# Mutating a minibinder against a flagellar basal body rod protein

The starting design is a 74-residue helical minibinder that rests its second and third helices against a largely helical surface of the target. That target is a flagellar basal body rod protein from a Rhodospirillaceae bacterium, possibly a single domain of it.

Target sequence: MSIGNAMATAVSGLNNAALTYRTAAHNVVNVRTEGFKALEVRTETHVAGAATVVRRHVVETERPADYAREAITMIQARISYSANAQVITSLGKLSGALFDIKS

Starting binder sequence: SMEKEIEKLIKEIEKLLKEATKKADSEPKKFLIKIEKKEFKNIKKEYEKAKDDGDIFKVILLLRGVKPILEGLL

The two are predicted to dock like this:
Amino acid sequence: MSIGNAMATAVSGLNNAALTYRTAAHNVVNVRTEGFKALEVRTETHVAGAATVVRRHVVETERPADYAREAITMIQARISYSANAQVITSLGKLSGALFDIKS
Amino acid sequence: SMEKEIEKLIKEIEKLLKEATKKADSEPKKFLIKIEKKEFKNIKKEYEKAKDDGDIFKVILLLRGVKPILEGLL
């Protein structure tokens, strides 16, 4: 395992959790908007030539927004965000790089 | 410094909360603001308890998680 690979994974997880949280928050503010369908985050993997590309997309579902569902999503996303933030800080401690920015 | 970054983020979030509260024109927006206010208070408590640079850096990341949500409410 390399610290660089583990760091990239944790940053990706942090960004995914942030997008998931924001998407759920967007659904919350539109729960009473007529005709609004809930958005969700989906991860897609594409092969482009010799490379594999991972993309996150926000898609419209067939369902109306629901306070309870979105609140649960927000809780789960915030837990995931916090966990990835902890991993990033722990990896930074091991590498020493994060603490050089204290000053 | 990380402390200067935290002070900057706290001031920005306080301003965003004030502006979002003024502009909130629906119950769902008010609900979201309430959630973010609670999270902001919890993060400030974590900052008060921070013991090392790792704790402080985590606080920065958590504050950066709140800021875009409030920006989306403006």

None of these binders has been made or assayed, and every structure and binding effect is a prediction.

On binder helix 2, P28, K29, F31 and L32 cover a hydrophobic patch that includes target V28, V29, Y67 and M74, while E36 and E39 form salt bridges with target R78. On helix 3, L61, L62 and I69 lie along target Y21, Y81, A85 and I88. The binder's N-terminus and its D53 and F57 reach the target's C-terminal end.

Each round mutates the best design so far, called the reference, and is compared with it.

## 1. P28V/P68E

Binder P28 sits against target V28, V29, V31 and Y67, whereas binder P68 only grazes target R22. The predicted result for P28V/P68E is a large loss of binding relative to the reference.

The variant cannot be placed reliably on the target, so there are no new contacts to interpret. The compact proline at 28 may suit its hydrophobic patch, but the two mutations cannot be separated. The starting design remains the reference.

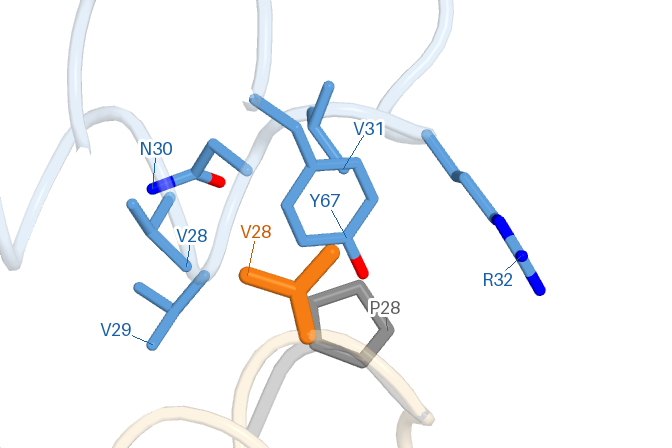
P28V overlaid on the reference pose near target V28, V29, V31 and Y67, with the old side chain gray, the new one orange and target residues blue. Throughout, dashed lines are the polar contacts of just the one model drawn; the text follows the consensus of the predictions, so the two can differ.

## 2. L32V

Binder L32 contacts target A25 and M74. The binder bearing L32V is predicted to hold the target better than the reference does.

The valine meets target V28 and V29 instead, and binder F31 gains contact with target A71. A shorter side chain probably lets this end of helix 2 settle more snugly. L32V is carried forward.

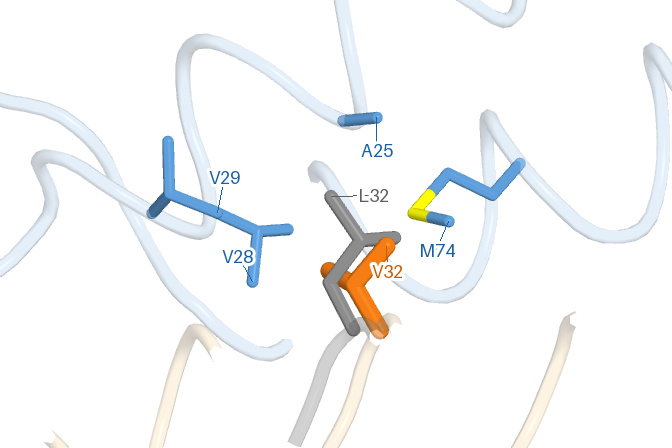
L32V with target A25, V28, V29 and M74.

## 3. F31W/G65F

Binder F31 lies on target Y67 and A71, and binder G65 has only a glancing contact with target Y81. When F31W/G65F is introduced, predicted binding improves greatly.

W31 extends over target V28, Y67, A71 and M74. F65 fills space that glycine left open, among target A18, Y21, R78 and Y81. Binder P28 loses target V29, and binder L62 loses target S82. Both new rings plausibly bury more nonpolar surface, though their shares of the gain are unknown. Both are carried forward.

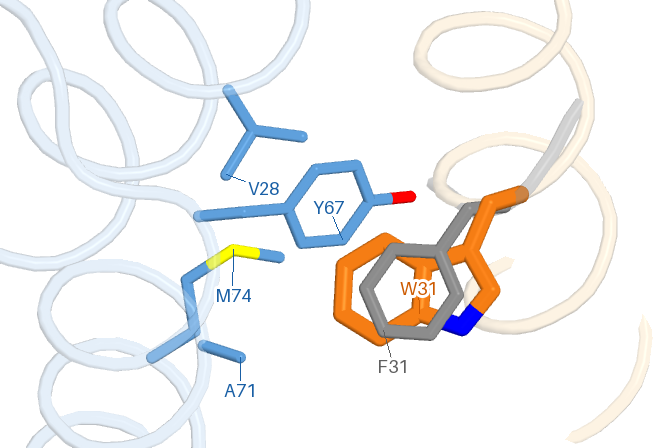
F31W with target V28, Y67, A71 and M74.

## 4. D53E

In the current reference, binder D53 makes no lasting contact with the target. The prediction marks D53E as probably a neutral change.

Glutamate finds no stable partner either, and lengthening an unengaged side chain while keeping its charge would be expected to matter little. The reference is unchanged.

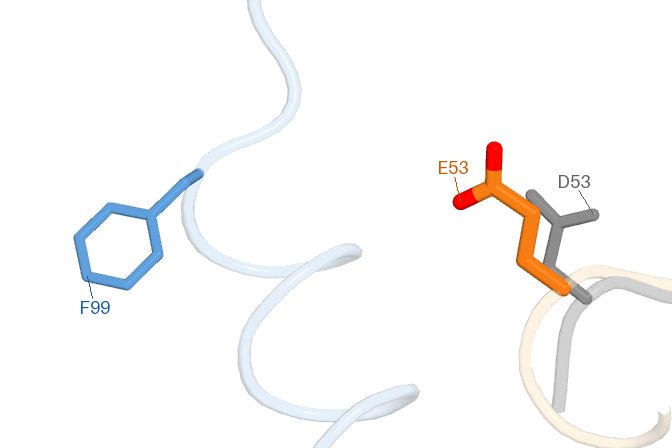
D53E with target F99.

## 5. E36R/I60E

Binder E36 rests on and hydrogen bonds to target Y21, and forms a salt bridge with target R78. Binder I60 has no persistent target contact. With E36R/I60E in place, the binder is predicted to bind far worse.

R36 keeps both interactions with Y21 but loses the salt bridge and puts a positive charge near R78. E60 stays off the target, and binder F57 loses target T89. Charge repulsion is one possible cause, and disturbed packing within the binder at 60 is another. Neither mutation is kept.

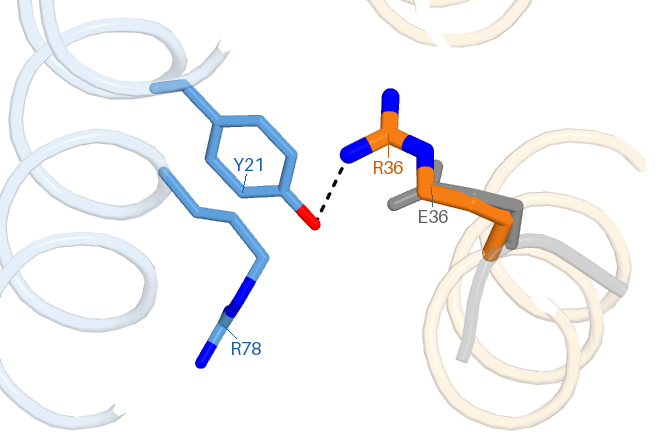
E36R with target Y21 and R78.

## 6. L61S/F65A

Binder L61 contacts target A85 and I88 and makes a backbone hydrogen bond to target Y81. Binder F65 sits among target A18, Y21, R78 and Y81. Computed binding strength for L61S/F65A is far lower than for the reference.

No dependable bound arrangement emerges. Shrinking two hydrophobic side chains one helical turn apart probably removes much of the grip of helix 3. The reference stands.

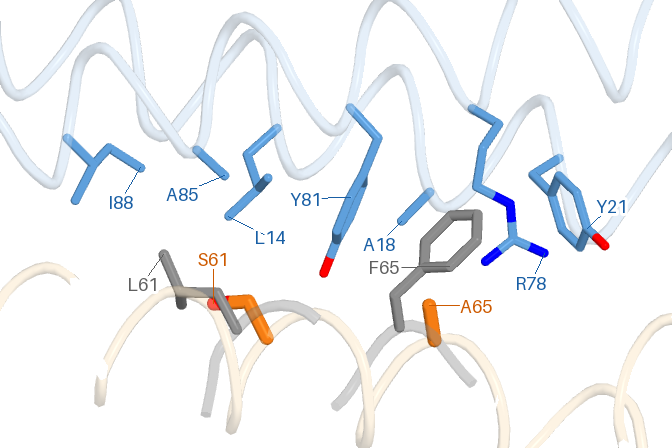
L61S/F65A with target L14, A18, Y21, R78, Y81, A85 and I88.

## 7. P28L/V32W

Binder P28 touches target V28, V31 and Y67, and binder V32 touches target V28. For P28L/V32W, the modelled result is a large loss of binding.

L28 retains only target V28. W32 reaches target Y21, A25, V28 and M74 and hydrogen bonds to Y21, but neighboring binder W31 comes away from target V28, Y67 and A71. The added bulk appears to displace an existing anchor, although either mutation could contribute. Both are discarded.

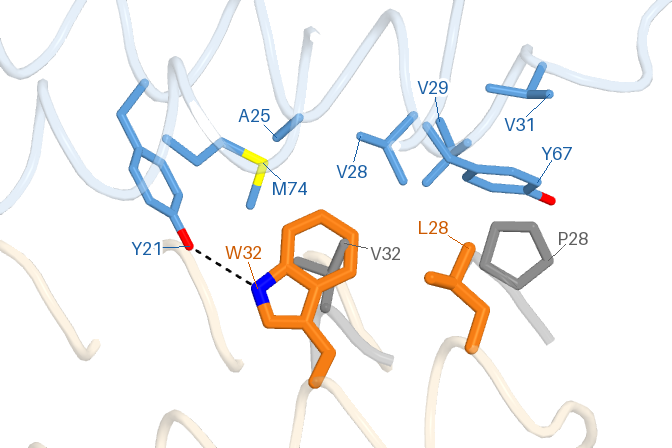
P28L/V32W with target Y21, A25, V28, V31, Y67 and M74.

## 8. P28Y/L61W

Binder P28 lies against target V28, V31 and Y67, and the side chain of binder L61 against target A85 and I88. The binder bearing P28Y/L61W is expected to attach far more weakly than the reference.

Y28 keeps the proline's partners and adds target R32, while binder V32 loses target V28. W61 preserves the backbone hydrogen bond to target Y81 but trades A85 and I88 for target L14. Tryptophan may be too large for the leucine's site, but the tyrosine's role is unresolved. The reference is retained.

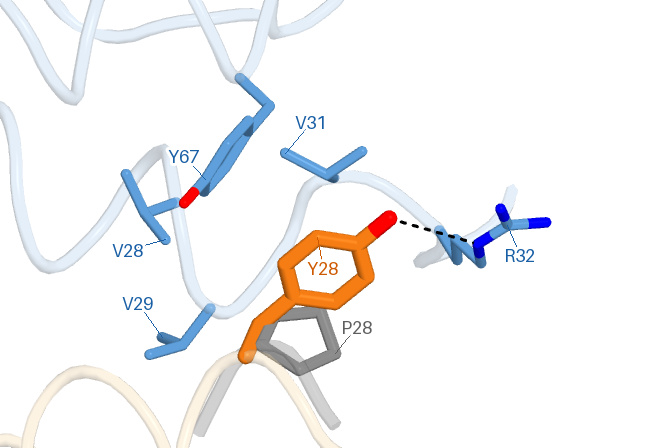
P28Y with target V28, V29, V31, R32 and Y67.

## 9. D53E/F65P

Binder D53 is unengaged, while binder F65 contacts target A18, Y21, R78 and Y81. When D53E/F65P is introduced, predicted binding is greatly weakened.

E53 remains free, P65 reaches only Y81, and binder F57 loses target T89. Since D53E alone is neutral, F65P is the likely cause. It removes the aromatic ring and may also distort helix 3. The variant is dropped.

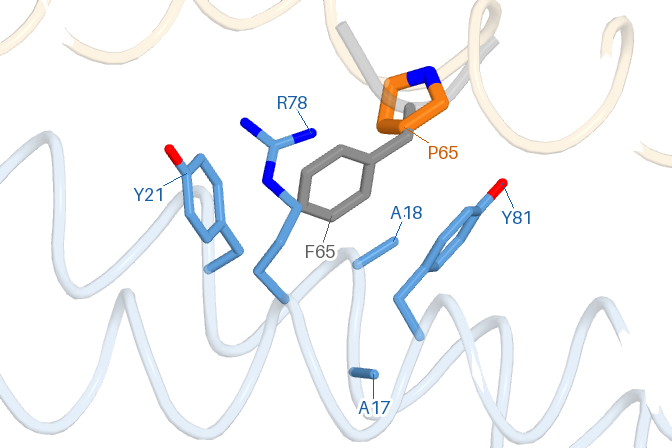
F65P with target A18, Y21, R78 and Y81.

## 10. E36R/E39Q

Binder E36 and E39 both form salt bridges with target R78, and E36 also engages target Y21. The computed assessment of E36R/E39Q is that it is probably a far worse binder.

The model yields no trustworthy pose. Both negative charges facing R78 are gone and a positive one is added, which suggests an electrostatic mismatch. This agrees with round 5, although E36R is isolated in neither case. The reference stays.

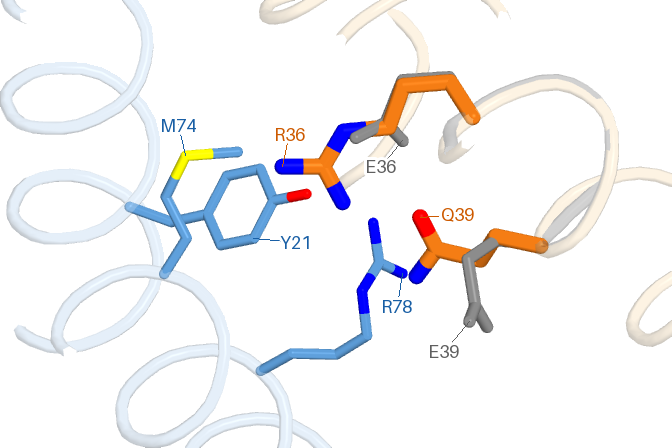
E36R/E39Q superimposed on the reference pose, with target Y21, M74 and R78.

## 11. D53E/L61A

Binder D53 has no regular partner, and binder L61 nestles against target A85 and I88. With D53E/L61A in place, the binder is predicted to bind much more weakly.

A61 keeps the backbone hydrogen bond to target Y81 but loses A85 and I88, and binder E36 no longer packs against target Y21. E53 is again unengaged. Given the neutrality of D53E, the loss points to the leucine side chain, for which the hydrogen bond is evidently no substitute. The variant is set aside.

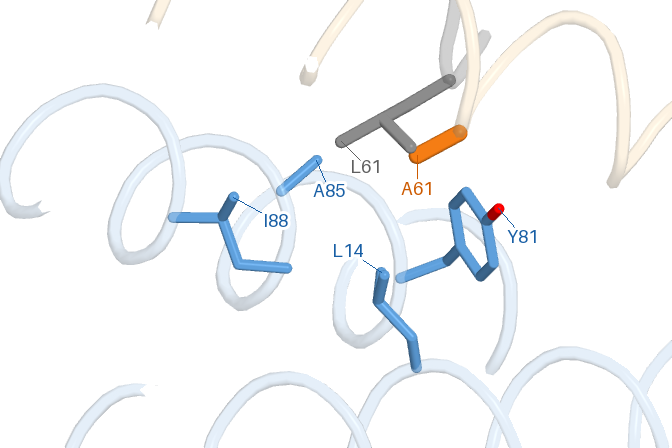
L61A with target L14, Y81, A85 and I88.

## 12. K29R/E39Q

Binder K29 leans on target V29, and binder E39 both packs and pairs its charge with target R78. Predicted binding strength for K29R/E39Q seems level with the reference.

R29 only brushes target V29. Q39 stays against R78 and gains a hydrogen bond to target Y21, while the salt bridges from both binder 36 and 39 disappear. Those bridges therefore look dispensable here, perhaps because the new hydrogen bond compensates. The reference is unchanged.

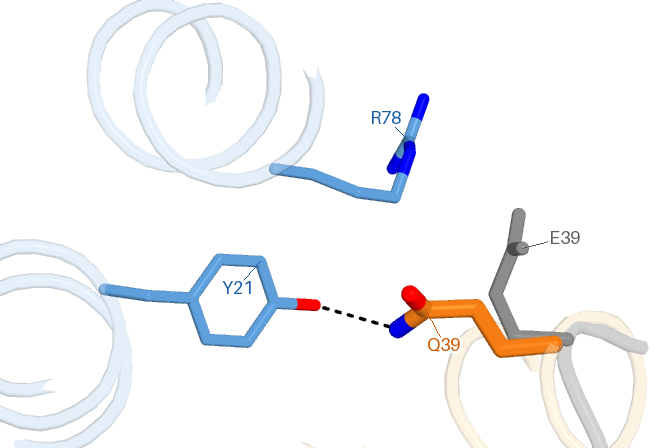
E39Q with target Y21 and R78.

## 13. E39L/F65P

Binder E39 forms a salt bridge with target R78, which binder F65 also contacts along with target A18, Y21 and Y81. The prediction for E39L/F65P is a clear loss of binding relative to the reference.

L39 still lies on R78, but neither it nor binder E36 makes a salt bridge. P65 again touches only Y81. Losing the phenylalanine is the probable main cause. The drop is smaller than in round 9, and the contacts do not clearly show why. Neither mutation is kept.

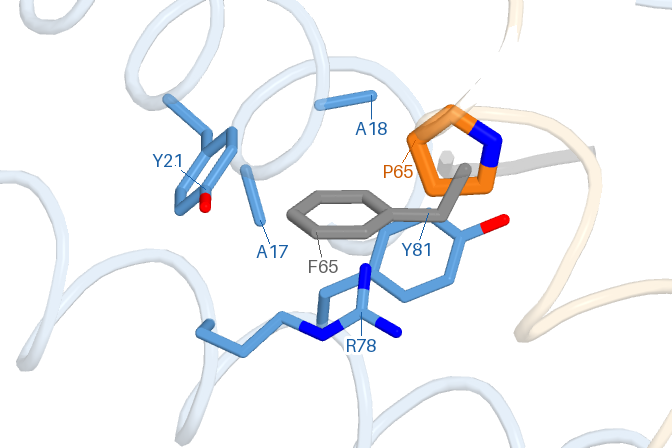
F65P with target A18, Y21, R78 and Y81.

## 14. F57Y/K58Q

Binder F57 contacts target I88, T89, L98 and F99. Binder K58 lies along target Q86 and T89 and hydrogen bonds to Q86. The binder bearing F57Y/K58Q is predicted to bind about as well as the reference.

Y57 retains only T89. Q58 contacts target A85 and Q86 and hydrogen bonds to the Q86 backbone. This edge of the interface seems to tolerate rearrangement. The reference stands.

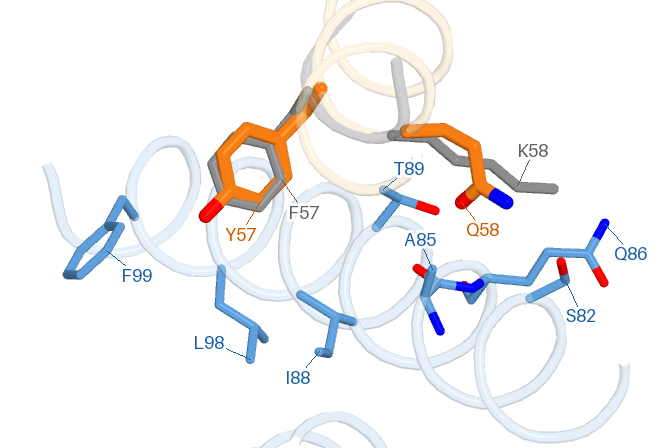
F57Y/K58Q with target A85, Q86, I88, T89, L98 and F99.

## 15. P68D

Binder P68 only skims target R22. When P68D is introduced, computed binding is left essentially unchanged.

The aspartate makes no stable target contact despite the nearby arginine, so proximity alone does not produce a salt bridge. This tolerance of an acid hints that P28V was the larger problem in round 1. P68D is not adopted.

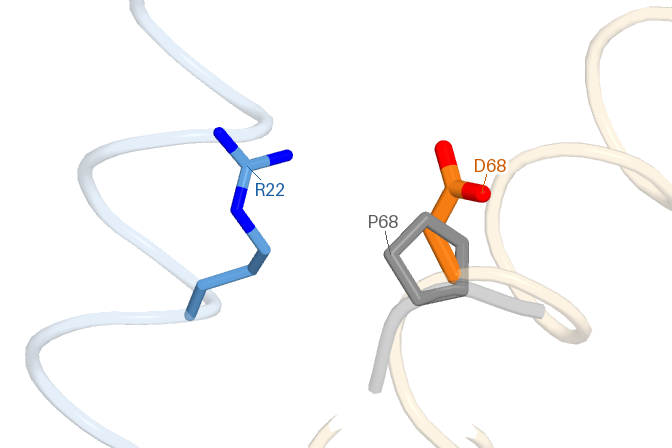
P68D with target R22.

## 16. E39Q/F57Y

Binder E39 pairs with target R78, and binder F57 touches target I88, T89, L98 and F99. The model rates E39Q/F57Y as probably a neutral change.

Q39 packs against R78 without a salt bridge, and Y57 contacts T89 and L98. Together with rounds 12 and 14, this suggests that neither the charge at 39 nor the exact ring at 57 is critical. The reference is retained.

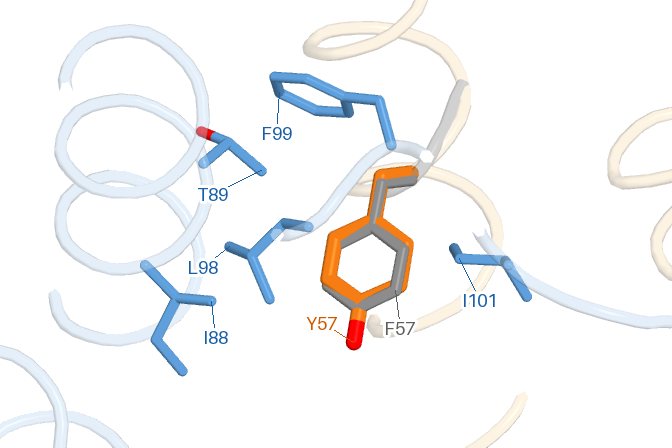
F57Y with target I88, T89, L98 and F99.

## 17. E36M/P68F

Binder E36 engages target Y21 by packing and a hydrogen bond, and target R78 by a salt bridge. Binder P68 makes marginal contact with target R22. With E36M/P68F in place, the binder is predicted to bind better.

M36 keeps the packing on Y21 and gives up both polar interactions. F68 spreads across target A18, L19 and R22. Added nonpolar contact probably outweighs the lost bonds, and methionine, unlike arginine, brings no positive charge toward R78. Neither mutation can be credited alone, and both are carried forward.

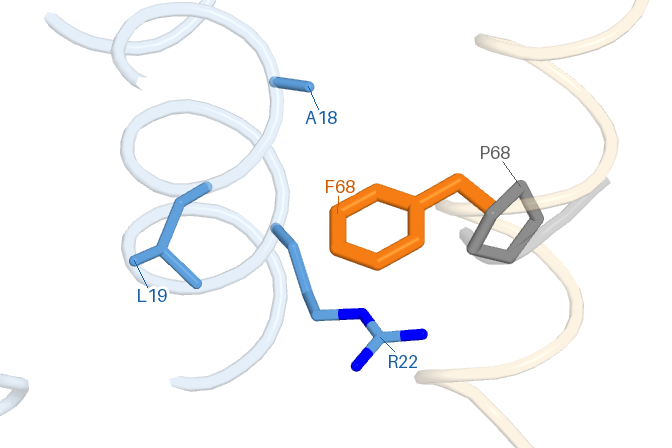
P68F with target A18, L19 and R22.

## 18. G54A/F57T

Binder G54 only just reaches target T89 and K93, and in the new reference binder F57 rests on target I88 and T89. Modelled binding strength for G54A/F57T is about level with the reference.

A54 gains contact with K93, T57 keeps only T89, and binder K58 loses T89. Small gains and losses may cancel, or this edge may contribute little. The reference is unchanged.

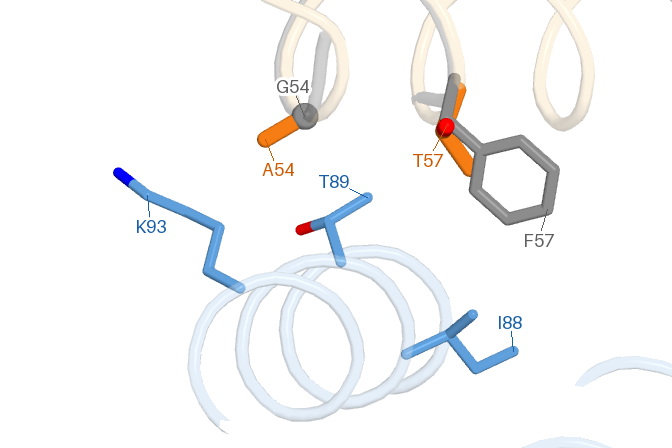
G54A/F57T with target I88, T89 and K93.

## 19. L62E

Binder L62 lies against target Y81. For L62E, the predicted result is parity with the reference.

E62 forms a salt bridge with target R78 and a hydrogen bond to target S82. These plausibly just offset the lost hydrophobic contact and the cost of taking a carboxylate partly out of water. L62E is not adopted.

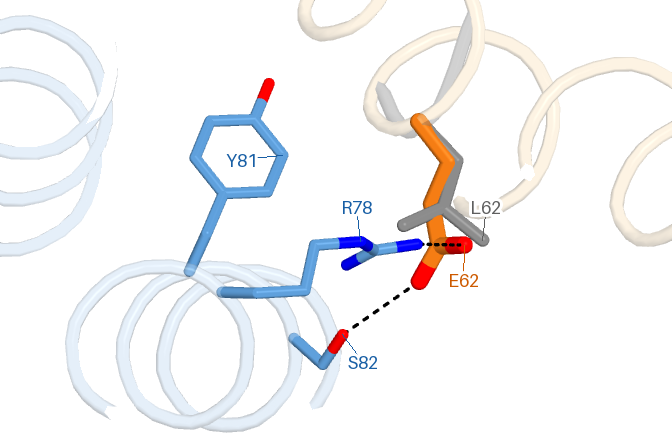
L62E with target R78, Y81 and S82.

## The final design and what the target favors

The best design is the reference from round 17, carrying F31W/L32V/E36M/G65F/P68F. It is predicted to bind far better than the starting design, and its interface is modelled with confidence.

Final binder sequence: SMEKEIEKLIKEIEKLLKEATKKADSEPKKWVIKIMKKEFKNIKKEYEKAKDDGDIFKVILLLRFVKFILEGLL

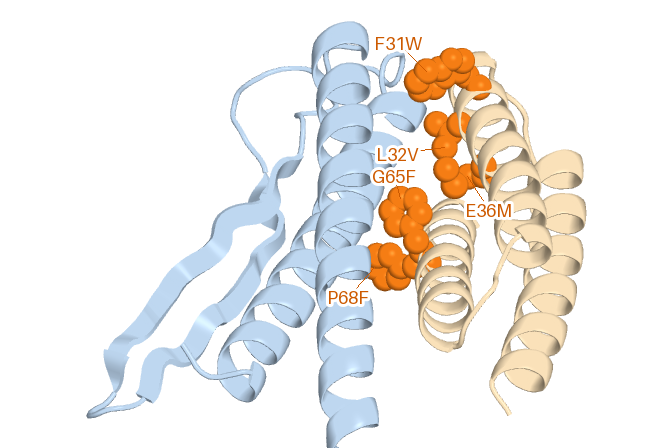
The whole final complex, with the target pale blue, the binder pale orange and side chains that differ from the start shown as orange spheres.

The predictions favor well-fitted hydrophobic side chains across two regions. On binder helix 3, the best-supported anchors are leucine at 61, against target A85 and I88, and phenylalanine at 65, among target A18, Y21, R78 and Y81. Phenylalanine at 68 extends this surface to target L19 and R22, in a gain shared with methionine at 36 on target Y21.

On binder helix 2, the favored arrangement is tryptophan at 31 over target V28, Y67, A71 and M74, flanked by a small valine at 32 and proline at 28. Every variant lacking that proline fares far worse, though each carries a second mutation.

Binder positions 29, 39, 53, 54, 57, 58 and 62 accept at least some substitutions with little predicted effect, and individual salt bridges to target R78 appear optional. The predictions argue against shrinking the side chains at 61 or 65 and against proline at 65. On evidence from paired mutations only, they also disfavor tryptophan at 32 or 61 and arginine at 36, beside target R78.